User: The target is a putative pterin-4-alpha-carbinolamine dehydratase from Photobacterium, and the binder is an antibody Fv.

Target: MTSLDKLKCEACHSGSPKLSDDVLAEYMEALPEWQVINPNGVNRITRTFKFSNYKQAWEFSNKVSQLAEEEFHHPTLVLEWGKVTVTWWTHDIKGIHLNDVICAKNTEKLFLS

Starting Fv: VH: EVKLLESGPGLVQPSQTLSLTCTVSGFSDQYYIVSWVRQPPGKGLEWIAAILFNGITEYNSALKSRLSINRDTSKSQVFLKMNSLQTEDTAIYFCTRSKLEPFPEYWGPGTMVTVSS VL: DIQMTQSPPSLSASLGDKVTITCQASQDIYYYIAWYQQKPGKAPRQLIRYISRLLLGTPSRFSGSGSGRDFSFSISNVASEDIASYYCLQTFDGATFGAGTKLEIK

A model of the two together, with the target as the first chain:
Amino acid sequence: MTSLDKLKCEACHSGSPKLSDDVLAEYMEALPEWQVINPNGVNRITRTFKFSNYKQAWEFSNKVSQLAEEEFHHPTLVLEWGKVTVTWWTHDIKGIHLNDVICAKNTEKLFLS
Amino acid sequence: EVKLLESGPGLVQPSQTLSLTCTVSGFSDQYYIVSWVRQPPGKGLEWIAAILFNGITEYNSALKSRLSINRDTSKSQVFLKMNSLQTEDTAIYFCTRSKLEPFPEYWGPGTMVTVSS
Amino acid sequence: DIQMTQSPPSLSASLGDKVTITCQASQDIYYYIAWYQQKPGKAPRQLIRYISRLLLGTPSRFSGSGSGRDFSFSISNVASEDIASYYCLQTFDGATFGAGTKLEIK
């Protein structure tokens, strides 16, 4: 276990910095399995994780929810049979904060562990 | 333009403490990881420590007991200290930067540290 | 700690050759590997990250491949400017460089 795999979210408010498109693109190179989507003009980062059955997907969604509570930063989760779609974004700034990138990286590490 | 510049003492004696400074410039934000990598003359690269933008630190386990890394965000500086220097600590010390992984994207030119009586 | 076993420690090649360097991790590191070039007297430079993704400015004759624990780095059509040492780096858990491979041109 390394501190580099467990970046911690910071407090966020409406004045917190939104990542510019250029900075976001640089961070997305470190998240090659994730993609940026822009529903209703708001950038979000998303990934669908696949599993053999609903129970495995459900267990993973619980781990992501536990991460969200630990970081006090929460994603959109869609739990379906054999897959979980995790979407990170920040409501207060209507876009992507560094916290969303951190949580995406930590979500990925949960999947790989 | 991103630039990193190491500064340090050059020559130090065994048993003393090494203090190195990395000055980081050219970034539009302060959300980056700074890592230190050293290279003894004629030998390979050794990752030694990192500090994340949120202050979390990581150390090479073999060196951890002698190392500390700190930052001063107001001056865009990162400091590395290594206690109880030995001649085997003679190396070029590089400051590096990355975003999420400790894989150096930008490197300083390095500063030579010689540990000798 | 994850160990990275890099081989060979040195290579001698003729211009135009294809050379291959390997790194084996002590456990699965998934895609968390990068490759670096260090020319004599210079700081290292990242060439490839995430197994096979070339950084901007990396010539297309460089390539990376592999999965799990076993990874390869290749230079096709070796040129004189490729005289350097090459290092793999894992970043899945902490960071660990391989021991390096010195490439010389015959």
């Amino acid at each position: 276990m390394t501190s580099l795999d467990k970046l911690k979210c910071e407090a966020c408010h409406s004045g917190s910095p939104k990542l510019s498109d250029d900075v976001l693109a640089e961070y997305m190179e470190a998240l090659p399995e994730w993609q940026v989507i822009n529903p209703n003009g708001v950038n979000r980062i998303t990934r669908t994780f696949k599993f053999s059955n609903y129970k495995q997907a459900w267990e993973f969604s619980n781990k992501v929810s536990q991460l969200a509570e630990e970081e006090f930063h929460h994603p959109t989760l869609v739990l379906e049979w054999g897959k979980v779609t995790v979407t990170w974004w920040t409501h207060d700034i209507k876009g992507i904060h560094l916290n969303d990138v951190i949580c995406a990286k930590n979500t990925e590490k949960l999947f790989l562990s | 333009e991103v630039k990193l510049l190491e500064s340090g003492p050059g020559l130090v004696q065994p048993s003393q403490t090494l203090s190195l400074t990395c000055t980081v410039s050219g970034f539009s934000d302060q959300y980056y990881i700074v890592s230190w990598v050293r290279q003894p003359p004629g030998k390979g690269l050794e990752w030694i420590a990192a500090i994340l933008f949120n202050g979390i630190t990581e150390y090479n386990s073999a060196l951890k007991s002698r190392l500390s890394i700190n930052r001063d965000t107001s001056k865009s500086q990162v400091f590395l200290k290594m206690n109880s220097l030995q001649t085997e600590d003679t190396a070029i010390y590089f400051c590096t930067r990355s975003k999420l992984e400790p894989f150096p994207e930008y490197w300083g030119p390095g500063t030579m540290v010689t540990v000798s009586s | 700690d994850i160990q990275m076993t890099q081989s060979p420690p040195s290579l001698s090649a003729s211009l135009g050759d294809k050379v291959t360097i390997t790194c084996q991790a002590s456990q699965d590191i998934y895609y968390y590997i990068a490759w670096y070039q260090q020319k004599p007297g210079k700081a290292p430079r990242q060439l490839i990250r995430y197994i096979s993704r070339l950084l901007l400015g990396t010539p297309s004759r460089f390539s990376g491949s592999g999965s799990g624990r076993d990874f390869s780095f290749s230079i096709s059509n070796v040129a004189s400017e490729d005289i350097a040492s090459y290092y793999c780096l894992q970043t899945f858990d902490g960071a660990t460089f391989g021991a390096g491979t010195k490439l010389e041109i015959k």

Where is the site?

Expert: It spans the target's N-terminal residues, the stretch from V23 to E33, and the helix from L98 to L112. Antibody residues are marked VH or VL and numbered sequentially along each chain; unmarked residues are the target's. Every structure and binding effect here is computed, not measured. Each step is compared with the template, the best design so far.

User: The first step combines VH I56A, VL Y31I and VL T91V. VL Y31 hydrogen-bonds to E108 and packs against P32 and E33; the other two only graze the N-terminal region. Is this a predicted improvement or a liability?

Expert: Neither, so the template stays. VL I31 keeps only P32, while VH A56 meets K6. Losses and gains may cancel.

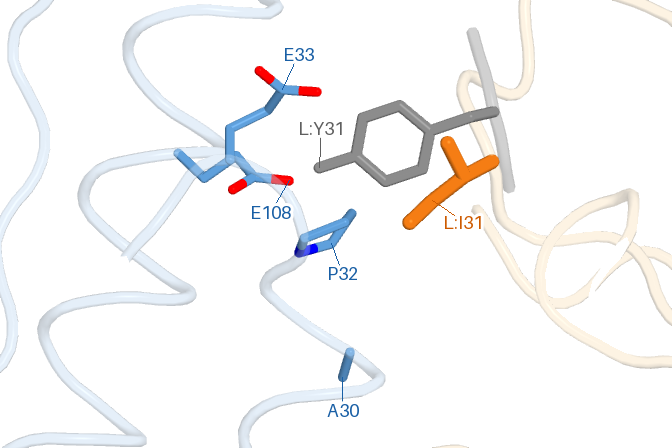
VL Y31I near P32, E33 and E108, with the old side chain gray, the new orange and target residues blue. Throughout, dashed lines are the polar contacts of just the one model drawn; a bond that most other predictions lack is treated as absent in the text.

User: Next come VH E101D and VL G94L. The glutamate pairs with K105 but lies near D5; the glycine brushes T2. Does predicted binding rise?

Expert: No, it stays flat. The shorter acid keeps the salt bridge and escapes D5's like charge, without evident benefit.

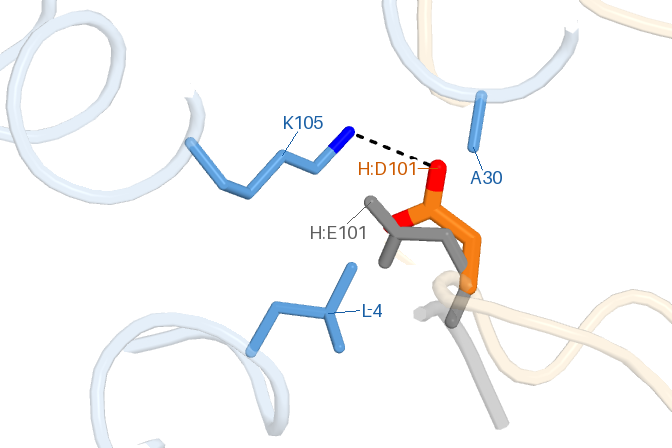
VH E101D near K105.

User: VH L52Y, L100F and E101P replace a leucine against L4 and L7, another against Y27, A30 and V101, and K105's partner. Better or worse in the model?

Expert: Far worse, and no reliable pose emerges. Proline cannot form the salt bridge and phenylalanine may crowd its neighbors, but the causes cannot be separated.

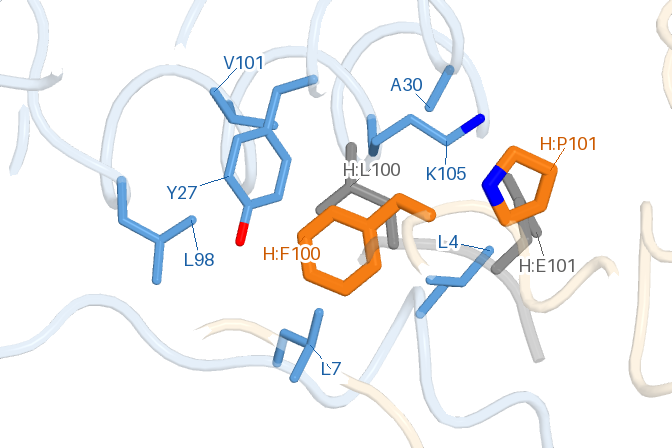
VH L100F and E101P near Y27, V101 and K105.

User: Consider VH L52S, E58Q and K99I. The leucine covers L4 and L7, the glutamate hydrogen-bonds to S3, and the lysine lies against E26 and Y27. Is tighter or looser binding expected?

Expert: Tighter, making this the template. VH S52 hardly reaches the target and VH Q58 lacks the S3 bond, but VH I99 keeps both neighbors and VH L100 adds L31. Better nonpolar packing around Y27 may be responsible.

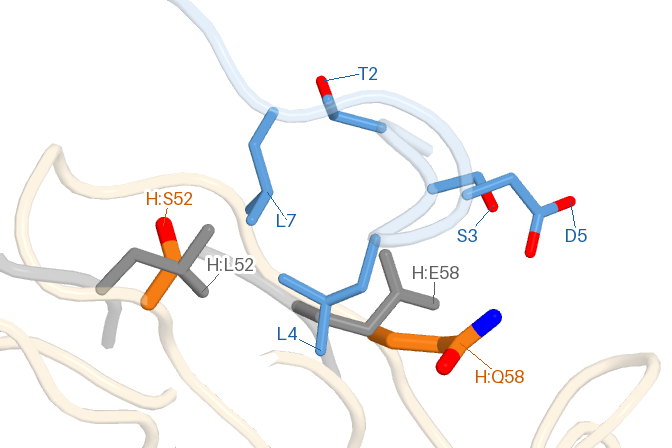
VH E58Q and L52S near S3, L4 and L7.

User: Now VH S52Y, Q58E and E101D. The serine skims L4 and L7, the glutamine rests on L4, and the glutamate pairs with K105. Does stronger predicted binding result?

Expert: Yes, and all three carry forward. VH Y52 covers K6 and L7, VH E58 meets K6, and VH D101 bridges both K105 and K109. Either the broader packing or the extra charge pair could help. Tyrosine evidently fits here, despite appearing in the third step.

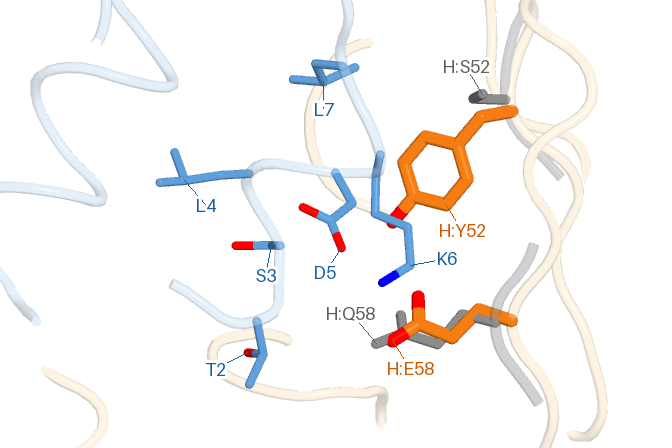
VH Q58E and S52Y near K6 and L7.

User: VH I56A alone trims a side chain touching K6. A modelled gain or a liability?

Expert: A gain, and the new template. Alanine still touches K6, and the VH T57 backbone now hydrogen-bonds to it. Less bulk probably lets the loop settle closer, a benefit not apparent in the first step's combination.

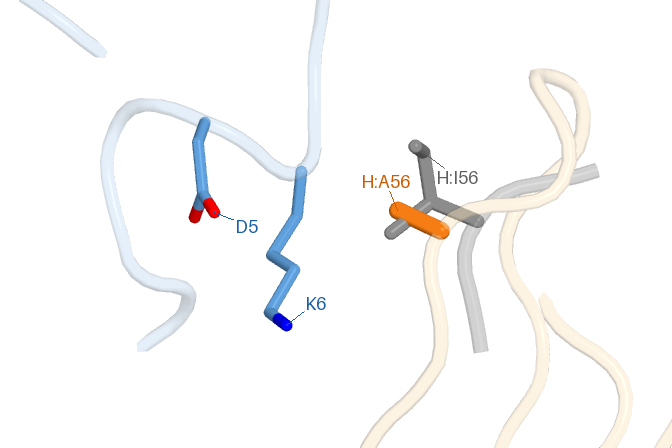
VH I56A near D5 and K6.

User: VH A56G, VL Y30E and VL Y31I alter contacts with K6, L112 and the P32, E33 and E108 patch, respectively. Does computed binding rise?

Expert: No, it falls sharply. Glycine scarcely reaches K6, the VH T57 bond disappears, and VL I31 loses E108. VL E30 puts a charge against nonpolar L112. Any of these could contribute.

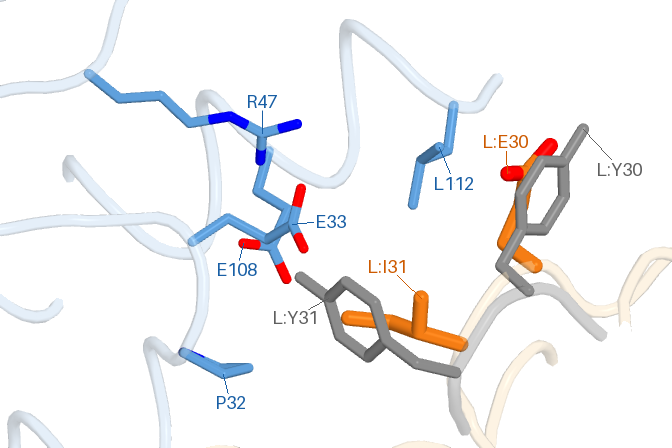
VL Y31I and Y30E near P32, E108 and L112.

User: What about Y31M in both chains? The VH tyrosine touches E10, Y27 and L98; the VL tyrosine touches P32, E33 and E108. Better or worse, as predicted?

Expert: Better, so both enter the template. VH M31 keeps only the backbone bond to Y27, and VL M31 rests on E108. Meanwhile VH Y32 gains a hydrogen bond to E26 and packs against E26 and Y27. Flexible methionine may make room for it, though neither replacement is tested alone.

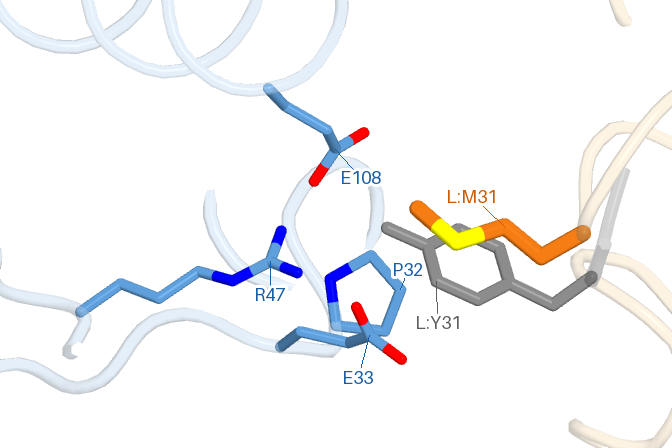
VL Y31M near P32, E33 and E108.

User: With VL S52N, T91A and G94L, only the threonine starts near the target, grazing K109. Tighter or looser in the model?

Expert: About the same. The new side chains make marginal contact at most, and the VH T57 bond to K6 is lost without apparent cost.

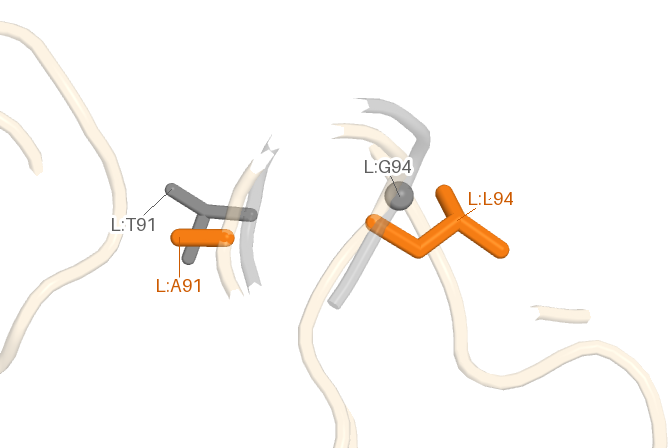
VL T91A and G94L, with no target residue close enough to draw.

User: Does VL G94L alone, at a position lacking steady contact, strengthen predicted binding?

Expert: No, it matches the template. Leucine finds no lasting partner either.

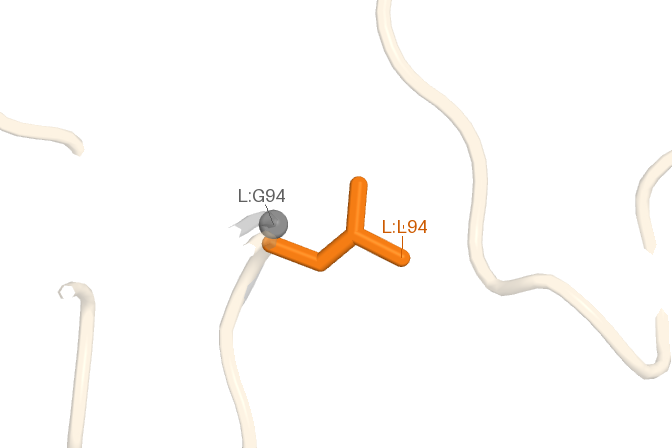
VL G94L, with no target residue nearby.

User: Pair VL G94L with VH F103L, where the phenylalanine also lacks steady contact. An expected improvement or a liability?

Expert: A liability. Neither leucine engages the target, yet VH Y32 loses E26 and Y27. Since VL G94L alone is neutral, VH F103L is the likely cause, perhaps by removing support within the antibody.

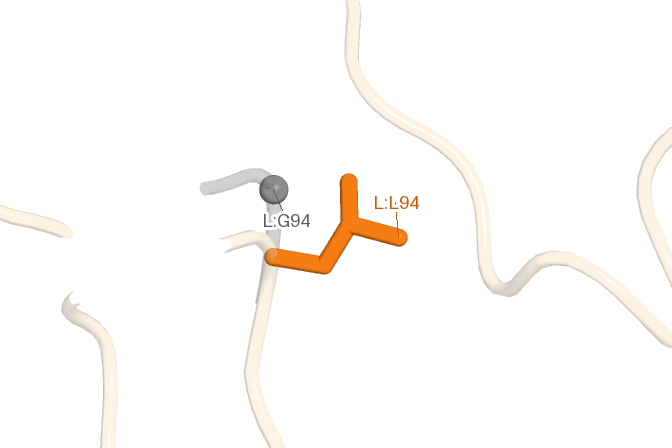
VL G94L, without neighboring target residues.

User: VH Q30T replaces a glutamine that brushes L98. Does modelled binding rise?

Expert: No, it falls. Threonine gains packing against Y27, so the contacts do not explain the loss.

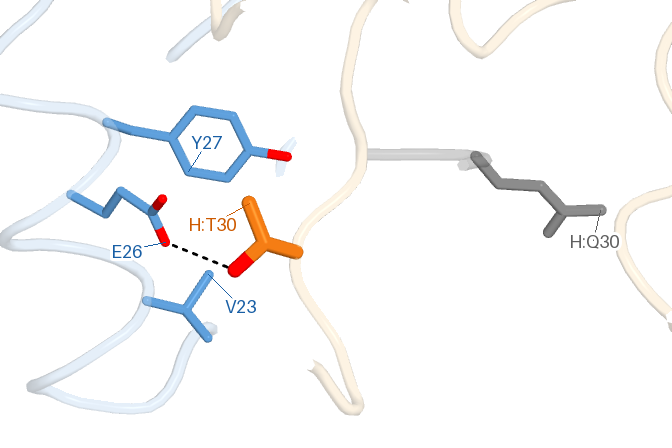
VH Q30T near V23, E26 and Y27, with the old binder laid onto the new pose.

User: VH F103L, VL L54R and VL G94L all replace residues without steady target contact. Is the prediction better or worse?

Expert: Worse. The arginine finds no partner, and VH Y32 again loses E26 and Y27, consistent with a supporting role for VH F103.

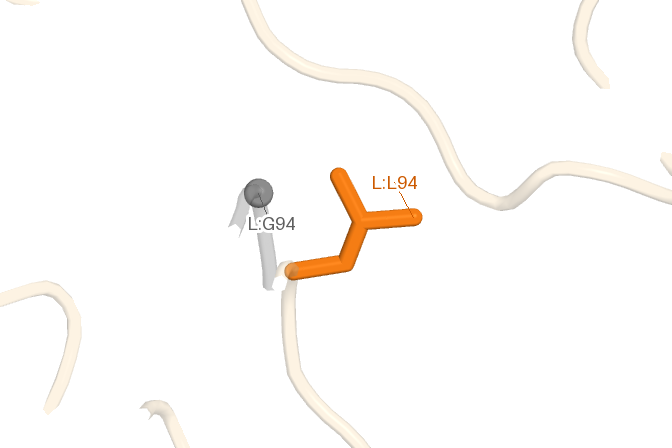
VL G94L, with no target residue in drawing range.

User: VL T91A alone shortens a residue grazing K109. Is the computed binding tighter or looser?

Expert: Neither. Alanine grazes K109 too, so the hydroxyl seems dispensable.

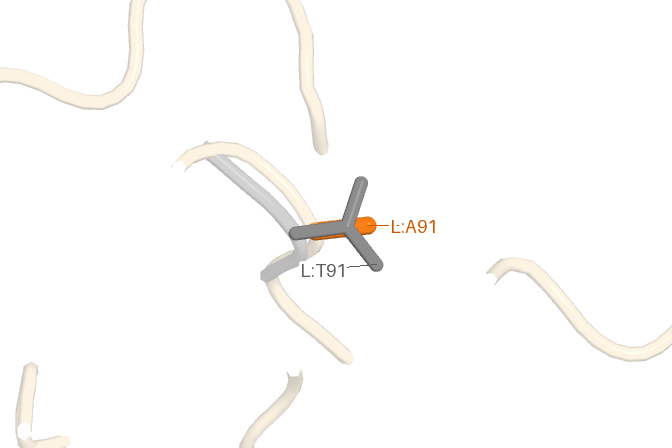
VL T91A, with no target residue close enough to show.

User: VH T57Q and R97N replace the residue whose backbone bonds to K6 and the arginine paired with E26. Does predicted binding strengthen?

Expert: No, it weakens greatly, leaving no trustworthy pose. Asparagine cannot supply the salt bridge, a plausible cause, though the glutamine may share responsibility.

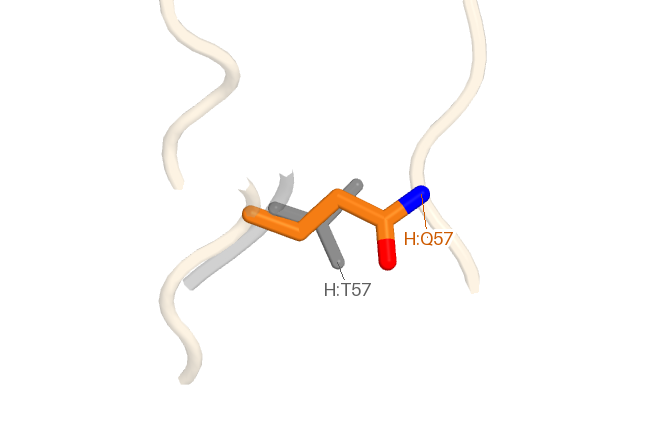
VH T57Q, with the variant laid onto the earlier design's pose and no target residue drawn.

User: Take VH F53W and N54L. The phenylalanine sits against L7, L98 and I102; the asparagine skims K8. A predicted gain or a liability?

Expert: A liability. Leucine packs against K8, but tryptophan holds no steady contact, and VH Y32 loses E26 and Y27. The larger ring may not fit the nonpolar patch.

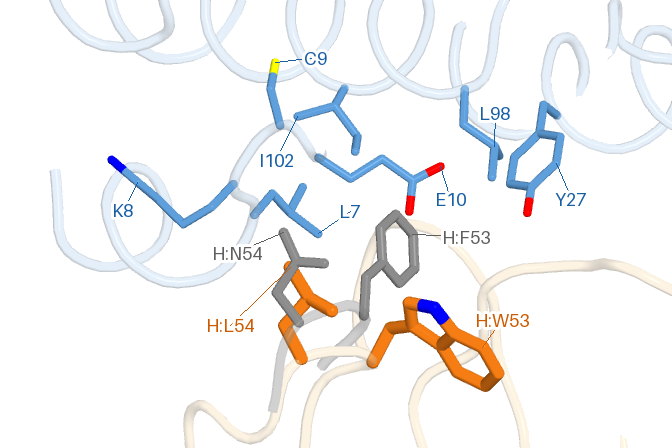
VH N54L and F53W near L7, K8, L98 and I102.

User: Which design is best overall?

Expert: The template from the eighth step, predicted to bind far better than the start. It carries VH Y31M, L52Y, I56A, K99I and E101D, plus VL Y31M.

Final Fv: VH: EVKLLESGPGLVQPSQTLSLTCTVSGFSDQMYIVSWVRQPPGKGLEWIAAIYFNGATEYNSALKSRLSINRDTSKSQVFLKMNSLQTEDTAIYFCTRSILDPFPEYWGPGTMVTVSS VL: DIQMTQSPPSLSASLGDKVTITCQASQDIYMYIAWYQQKPGKAPRQLIRYISRLLLGTPSRFSGSGSGRDFSFSISNVASEDIASYYCLQTFDGATFGAGTKLEIK

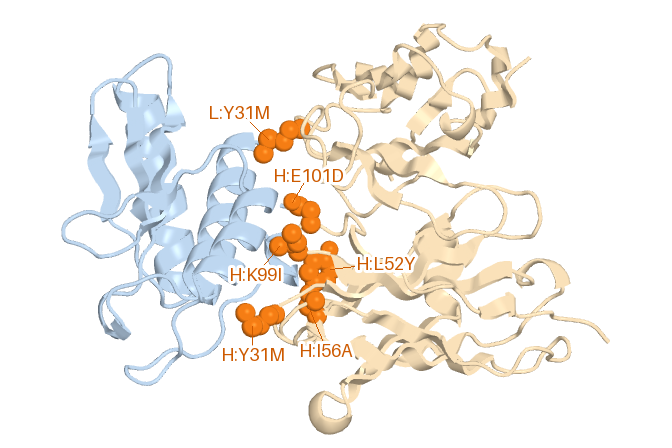
The final complex, with the target pale blue, the binder pale orange and side chains differing from the start as orange spheres.

User: What does this target want from a binder?

Expert: The predictions favor nonpolar side chains on its hydrophobic patches: VH F53 against L7, L98 and I102, and VH I99 and L100 around Y27 and A30. Aromatics cover the flanks, with VH Y52 at K6 and L7, VH Y32 at E26 and Y27, VL Y50 at P32, and VL Y30, Y32 and F92 around L112. Complementary charges complete the interface: VH D101 with K105 and K109, VH R97 with E26, and VL R49 with E29. Alanine suits VH 56, and methionine is accommodated at position 31 of both chains.

They disfavor VH Q30T and probably VH F103L. Removing the salt bridges of VH R97 or D101, enlarging VH F53 or L100, or placing charge against L112 also looks risky, although that evidence comes from combined replacements.